How can an antibody grip a surface where oily side chains lie among charges and exposed backbone? The target here, an SRPBCC domain-containing protein from Actinomycetes, presents such a mixture across helices, strands and loops. A binder must cover the nonpolar parts while finding partners for any polar groups it buries.

Target sequence: MTGDIATASIRVEATPDEVWEALTDPDRIKEYYFGTTVTTDWAVGSPITWAGEYEGKSYEDHGEILEVRRPRLLRHTHFSPLGGKPDAPANHHTLTYTLTEVGDATQVTLQQDNNDSAEAAEHSADNWRTMLEGLKAAVEKRGDAPSDRLPSTG

Starting antibody variable domains: VH: QLQLQESGPGLVKPSETLTLTCTVSGGSVRAFFTSWVWIRQPPGKGLEWIGHILYDGETNYNPSLKSRVTVSVDTSKNQFSLKLNSVAATDTALYYCARSLQLGANSSFDIWGQGTLVTVSS VL: QSALTQPASVSGSPGQSITISCTGTSSNNIGNSDVSWYQQHPGKAPELMIYKDSNRPSGVSDRFSGSKSGNTASLTISGLQAEDEADYYCSSFDSSGNRVFGGGTKLTVL

All structures and binding outcomes below come from computer prediction, not from experiment. Residues are numbered sequentially along each chain, not by an antibody scheme. Each design is made from the best so far, the incumbent, and its edits are kept only if it takes that place.

## Design 1: Arg30 and Phe33

Heavy-chain Arg30 hydrogen-bonds to target Thr130 and the Asp126 backbone, while heavy-chain Phe33 rests against target Tyr59. What follows from changing Arg30 to Tyr and Phe33 to Gln?

The design ranks worse than the start, and the model cannot place it reliably. Losing arginine's hydrogen bonds, the aromatic contact, or both may be responsible.

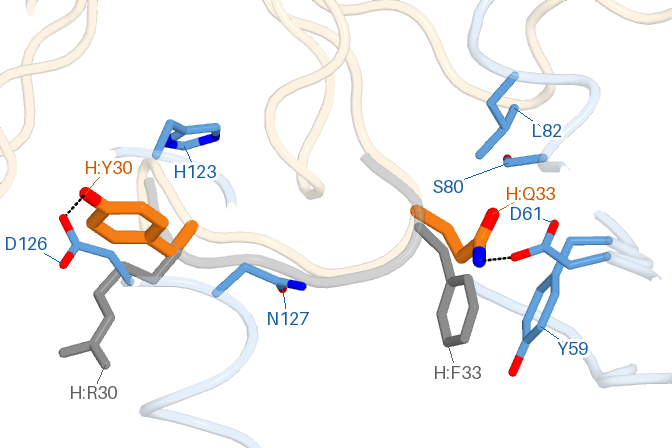
Heavy-chain Arg30 to Tyr and Phe33 to Gln, with old side chains gray, new ones orange, and target residues including Tyr59 and Asp126 blue. Throughout, dashed lines are the polar contacts of just the one model drawn; a bond that most other predictions lack is treated as absent in the text.

## Design 2: Larger aromatics

Heavy-chain Phe32 occupies a largely nonpolar patch formed by target Tyr33, Phe34, Asn127, Trp128 and Met131, and its neighbor meets target Tyr59. Do heavy-chain Phe32 to Tyr and Phe33 to Trp suit these surfaces?

The pair scores far below the incumbent, with no dependable binding geometry. Burying a hydroxyl or accommodating a wider ring could be costly.

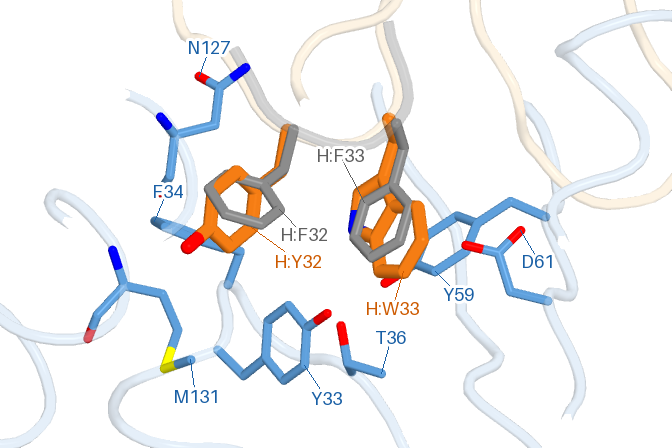
Heavy-chain Phe32 to Tyr and Phe33 to Trp, overlaid on the earlier pose near target Tyr33, Phe34 and Tyr59.

## Design 3: Charge and bulk

Heavy-chain Glu58 and Arg99 form salt bridges with target Lys85 and Glu55, respectively. Heavy-chain Trp36 grazes target His123, and light-chain Gly97 grazes target Gly84. What about heavy-chain Trp36 to Thr, Glu58 to Asn and Arg99 to Gly, with light-chain Gly97 to Trp?

This is computed to be strongly unfavorable, and the complex becomes uncertain. Removing the salt bridges is a plausible cause, though the size changes could also disturb the antibody itself.

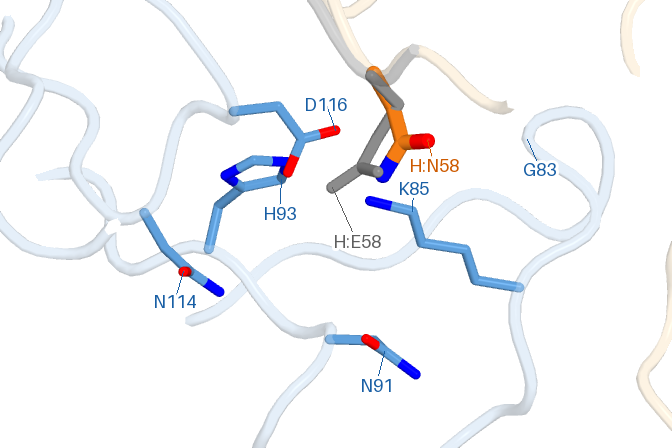
Heavy-chain Glu58 to Asn, overlaid on the earlier pose near target Lys85, His93 and Asp116.

## Design 4: Phe32 and the third heavy-chain loop

Heavy-chain Phe32 fills the nonpolar patch, and heavy-chain Leu101 lies against target Tyr54, Glu55 and Lys57. Heavy-chain Ser100 brushes target Leu82, while heavy-chain Phe109 has no lasting contact. How do Phe32 to Met, Ser100 to Ala, Leu101 to Arg and Phe109 to Gln fare?

The design ranks better and becomes the incumbent. In a shifted pose, heavy-chain Met32 keeps only target Tyr33 and Phe34, and heavy-chain Arg101 only target Tyr54. Elsewhere, packing develops against target Ala51 and Gly83, but heavy-chain Arg30 loses its hydrogen bonds. These mixed changes do not readily explain the gain.

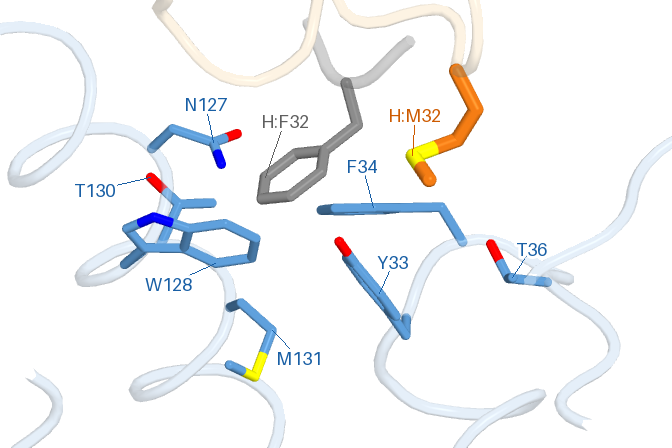
Heavy-chain Phe32 to Met beside target Tyr33, Phe34 and Trp128.

## Design 5: Met32 and Arg101

With heavy-chain Met32 on target Tyr33 and Phe34, and heavy-chain Arg101 on target Tyr54, what do Met32 to Phe and Arg101 to Lys bring?

The result scores far above the incumbent, so both edits join heavy-chain Ala100 and Gln109. The pose moves again, and the restored ring reaches target Tyr54, Asn127 and Trp128 as well. The lysine forms a salt bridge with target Glu55 and leans on Lys57, while heavy-chain Arg30 regains its bond to target Thr130. Broader packing and charge pairing may both contribute.

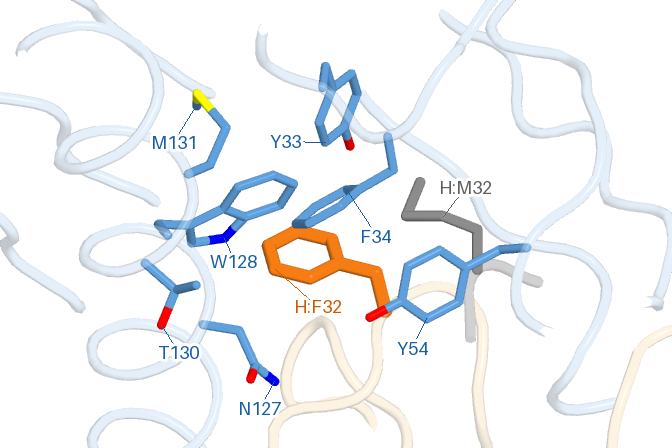
Heavy-chain Met32 to Phe among target Tyr33, Phe34, Tyr54 and Trp128.

## Design 6: Phe32 and Asp110

Heavy-chain Phe32 again spans the nonpolar patch, and heavy-chain Asp110 pairs with the charge of target Lys57. What happens with Phe32 to Met and Asp110 to Val?

By the model, this antibody is far less likely to bind, and no reliable pose emerges. Valine cannot form the salt bridge, and methionine may cover less surface in this setting.

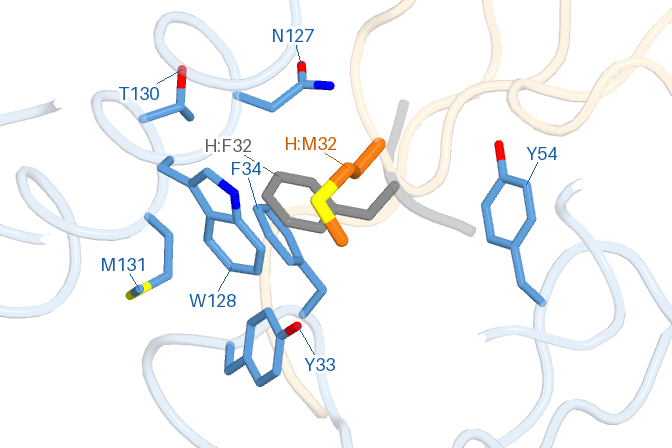
Heavy-chain Phe32 to Met near target Phe34, Tyr54 and Trp128.

## Design 7: Tyr55, Gly57 and Asp110

Heavy-chain Tyr55 hydrogen-bonds to target Asp61 and His78, heavy-chain Gly57 skims target Ala120 and Ser124, and heavy-chain Asp110 pairs with target Lys57. How do Tyr55 to Leu, Gly57 to Ile and Asp110 to Glu compare?

They rank far worse, leaving the placement unresolved. Leucine lacks the bonding hydroxyl, isoleucine may crowd the target helix, and glutamate holds its charge farther out. Any of these could matter.

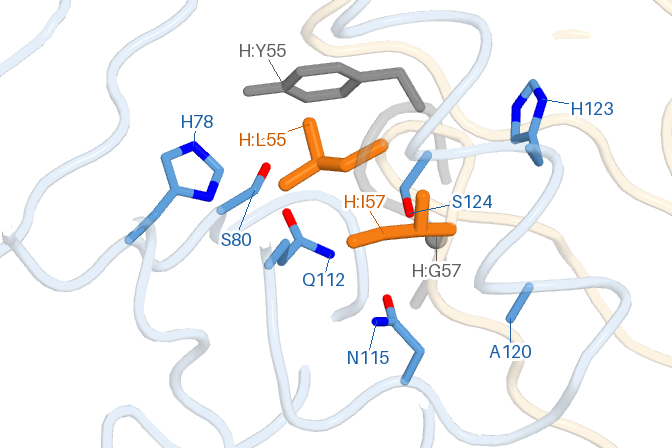
Heavy-chain Tyr55 to Leu and Gly57 to Ile, overlaid on the earlier pose near target His78, Ala120 and Ser124.

## Design 8: Arg30 and Phe32

Heavy-chain Arg30 bonds to target Thr130, beside the patch covered by heavy-chain Phe32. What if Arg30 to Tyr accompanies Phe32 to Met?

The design scores far below the incumbent. The tyrosine settles against target Phe34, Thr130 and Met131, while the methionine retains only target Tyr33. Despite new light-chain contacts, heavy-chain Phe33 leaves target Tyr33 and Tyr54, and heavy-chain Arg99 loses its bridge to target Glu55. The new ring may gain its place at its neighbors' expense.

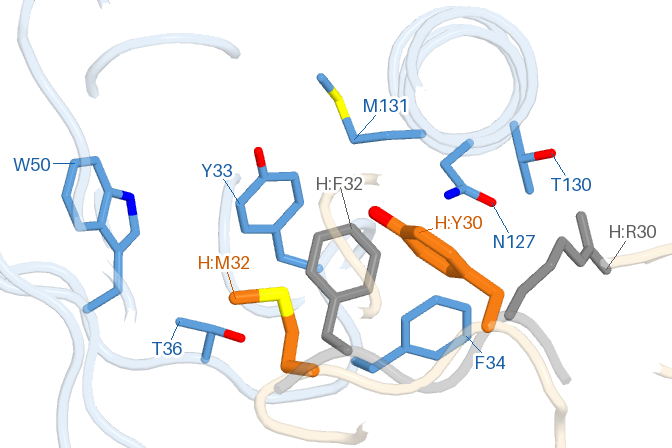
Heavy-chain Arg30 to Tyr and Phe32 to Met near target Tyr33, Phe34 and Met131, with the old binder overlaid on the new pose.

## Design 9: First and third heavy-chain loops

Heavy-chain Arg30 and Phe32 still hold target Thr130 and the nonpolar patch. Heavy-chain Ala100 brushes target Leu82, and heavy-chain Lys101 pairs with target Glu55. Where do Arg30 to Tyr, Phe32 to Ser, Ala100 to Thr and Lys101 to His lead?

The combination is computed to be highly unfavorable, without a trustworthy complex. Serine is probably too small and polar for the patch, and mostly neutral histidine is a poor substitute for lysine's charge.

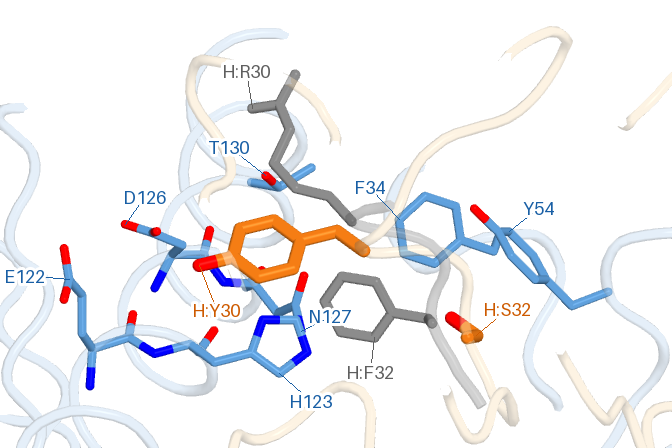
Heavy-chain Arg30 to Tyr and Phe32 to Ser, overlaid on the earlier pose near target Phe34, Asn127 and Thr130.

## Design 10: Longer side chains

Heavy-chain Asp56 lies against target His78 and bonds through its backbone to target Gln112. Heavy-chain Gly57 skims the helix, while heavy-chain Asn60 and Asp110 meet target Lys85 and Lys57, respectively. What comes of Asp56 to Tyr, Gly57 to Met, Asn60 to Gln and Asp110 to Gln?

The design ranks far worse and has no settled orientation. Extra bulk may distort the second heavy-chain loop, and the salt bridge to target Lys57 is no longer possible.

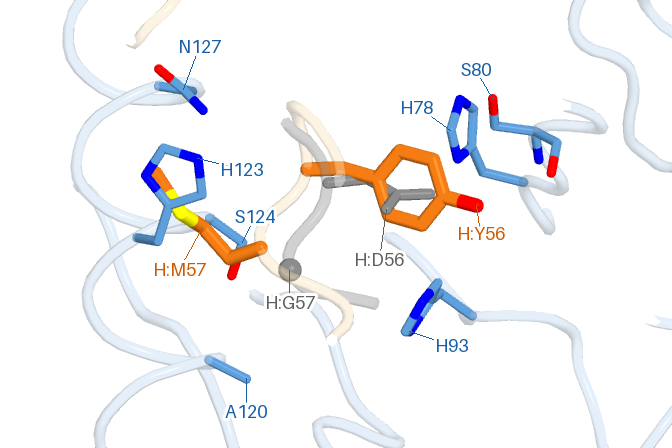
Heavy-chain Asp56 to Tyr and Gly57 to Met, overlaid on the earlier pose near target His78, Ala120 and Ser124.

## Design 11: Phe33 and Leu54

Heavy-chain Phe33 touches target Tyr33, Tyr54 and Tyr59, and heavy-chain Leu54 nestles against target Leu82 and Gly83. How does the site receive Phe33 to Tyr and Leu54 to Phe?

The model finds binding far less likely and offers no firm pose. Both edits enlarge a packed side chain, so crowding is one possible explanation.

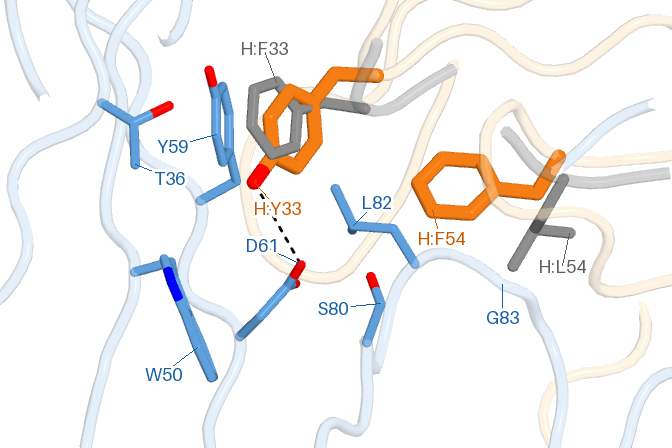
Heavy-chain Phe33 to Tyr and Leu54 to Phe near target Tyr59, Leu82 and Gly83.

## Design 12: Phe32, Trp36 and Ser108

Heavy-chain Phe32 covers the nonpolar patch, heavy-chain Trp36 just reaches target His123, and heavy-chain Ser108 makes no consistent contact. What is the effect of Phe32 to Met, Trp36 to Tyr and Ser108 to Gly?

This design scores far above the incumbent and replaces it. The pose shifts, bringing the methionine against target Phe34, Asn127, Trp128 and Met131. The tyrosine has no stable target partner, and the glycine only brushes target Tyr59. Heavy-chain Arg30 gains a salt bridge to target Glu133 and the heavy-chain Ala31 backbone bonds to target Asn127, although heavy-chain Phe33 leaves target Tyr54 and Tyr59.

The same methionine appeared in designs 6 and 8, so its value seems to depend on context. Perhaps the smaller residues at heavy-chain positions 36 and 108 let the loops settle differently.

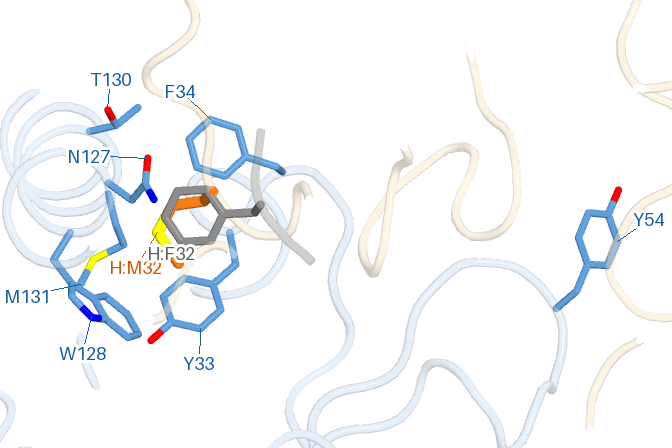
Heavy-chain Phe32 to Met among target Phe34, Asn127, Trp128 and Met131.

## Design 13: Gln102 and Gly108

Heavy-chain Gln102 hydrogen-bonds to target Asp61 and Ser80 while touching Leu82, and heavy-chain Gly108 grazes target Tyr59. How do Gln102 to Leu and Gly108 to Glu rank?

They rank far worse, with the binding geometry uncertain. Leucine cannot replace the amide's hydrogen bonds, and glutamate may restrict the loop or bring unwelcome charge.

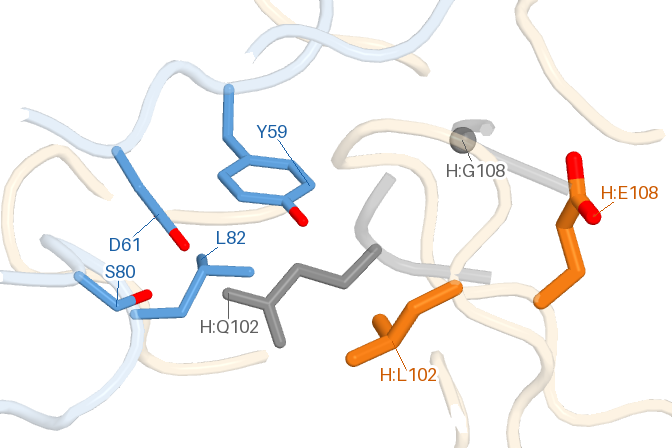
Heavy-chain Gln102 to Leu and Gly108 to Glu near target Tyr59, Asp61 and Ser80.

## Design 14: Across the heavy-chain loops

Heavy-chain Val29 and Gly57 lightly touch the target helix. Heavy-chain Gln102 bonds to target Asp61 and Ser80, and the heavy-chain Asn106 backbone to target Glu53. What about Val29 to Ile, Gly57 to Gln, Gln102 to Leu and Asn106 to His?

The set is computed to be very unfavorable and cannot be positioned with confidence. Suspicion falls on losing the glycine and the glutamine, as in earlier setbacks, though neither edit is tested alone.

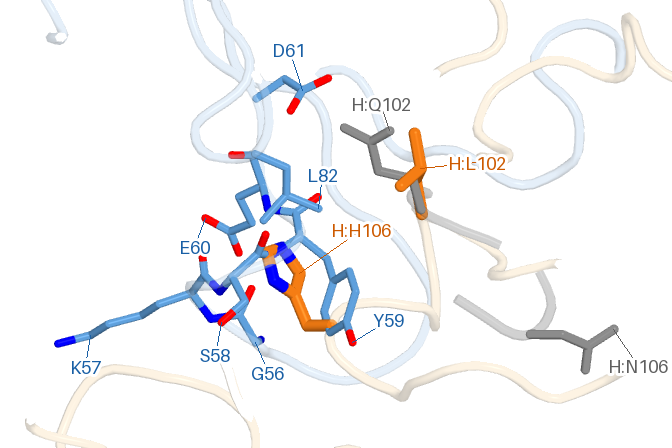
Heavy-chain Gln102 to Leu and Asn106 to His, overlaid on the earlier pose near target Tyr59, Asp61 and Leu82.

## Design 15: Branched side chains

Heavy-chain Met32 fills the nonpolar patch, and heavy-chain Leu54 covers target Leu82 and Gly83. Light-chain Tyr51 and Lys52 rest on target Tyr54, the lysine also bonding to the backbone of target Glu53 and Tyr54. What results from heavy-chain Met32 to Val and Leu54 to Thr, with light-chain Tyr51 to Val and Lys52 to Ile?

Binding is much less likely, by the model, and no clear arrangement appears. These shorter side chains may not reach their partners, and isoleucine lacks lysine's hydrogen-bonding amine.

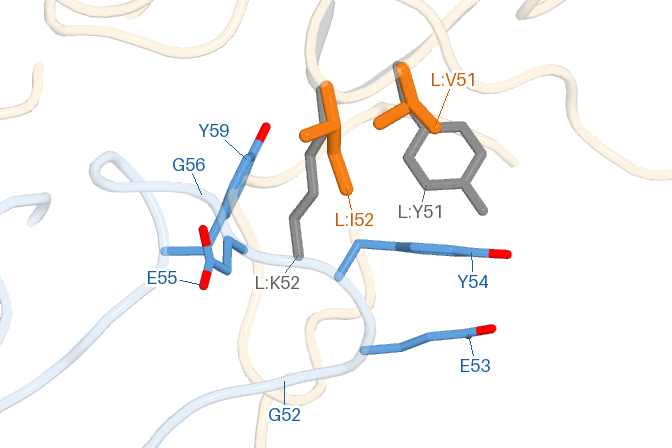
Light-chain Tyr51 to Val and Lys52 to Ile, overlaid on the earlier pose near target Glu53, Tyr54 and Tyr59.

## Design 16: Loops of both chains

Heavy-chain Ile53 rests on target His123, which heavy-chain Gly57 also skims. Light-chain Asp34 bonds to the backbone of target Lys57 and Ser58, and light-chain Ser96 brushes target Pro81 and Gly84. How do heavy-chain Ile53 to Leu and Gly57 to Pro fare alongside light-chain Asp34 to Asn and Ser96 to Lys?

They score far below the incumbent, without a credible pose. Proline may forbid a turn that glycine allows, and neutral asparagine may accept backbone hydrogen bonds less well than aspartate.

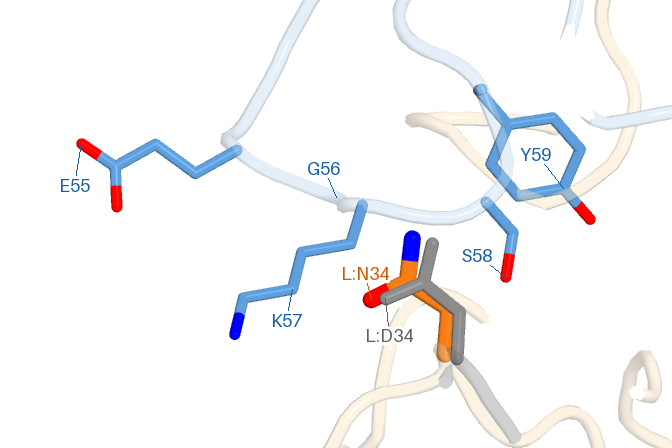
Light-chain Asp34 to Asn, overlaid on the earlier pose near target Lys57, Ser58 and Tyr59.

## What the predictions favor

The best is design 12, which ranks far better than the start and has a confidently predicted interface. Its net edits are heavy-chain Phe32 to Met, Trp36 to Tyr, Ser100 to Ala, Leu101 to Lys, Ser108 to Gly and Phe109 to Gln.

Final sequence: VH: QLQLQESGPGLVKPSETLTLTCTVSGGSVRAMFTSYVWIRQPPGKGLEWIGHILYDGETNYNPSLKSRVTVSVDTSKNQFSLKLNSVAATDTALYYCARAKQLGANSGQDIWGQGTLVTVSS VL: QSALTQPASVSGSPGQSITISCTGTSSNNIGNSDVSWYQQHPGKAPELMIYKDSNRPSGVSDRFSGSKSGNTASLTISGLQAEDEADYYCSSFDSSGNRVFGGGTKLTVL

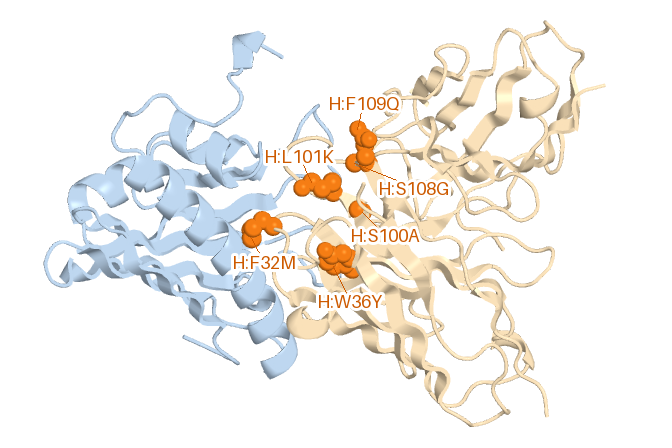
The whole final complex, with the target pale blue, the binder pale orange and side chains that differ from the start as orange spheres.

Because edits always come in groups, preferences at single positions are inferences. The predictions favor a sizable nonpolar residue at heavy-chain position 32, Met or Phe depending on context, against target Phe34 and Trp128. Beside it, they favor heavy-chain Phe33 for aromatic packing and Arg30 for reaching target Asp126 and Glu133.

Around target Leu82, they favor the aliphatic heavy-chain Leu54 with polar company. Heavy-chain Tyr55 and Gln102 supply hydrogen bonds to target Asp61, His78 and Ser80, and heavy-chain Glu58 pairs with target Lys85. Along the target loop from Glu53 to Tyr59, they favor light-chain Asp34 and Lys52 for bonding to backbone, and light-chain Tyr51 for ring packing.

The predictions argue against replacing heavy-chain Gly57, putting tyrosine at heavy-chain position 30, shortening heavy-chain residue 32 to Ser or Val, enlarging heavy-chain Phe33, or trading a hydrogen-bonding or charge-paired side chain for a nonpolar one.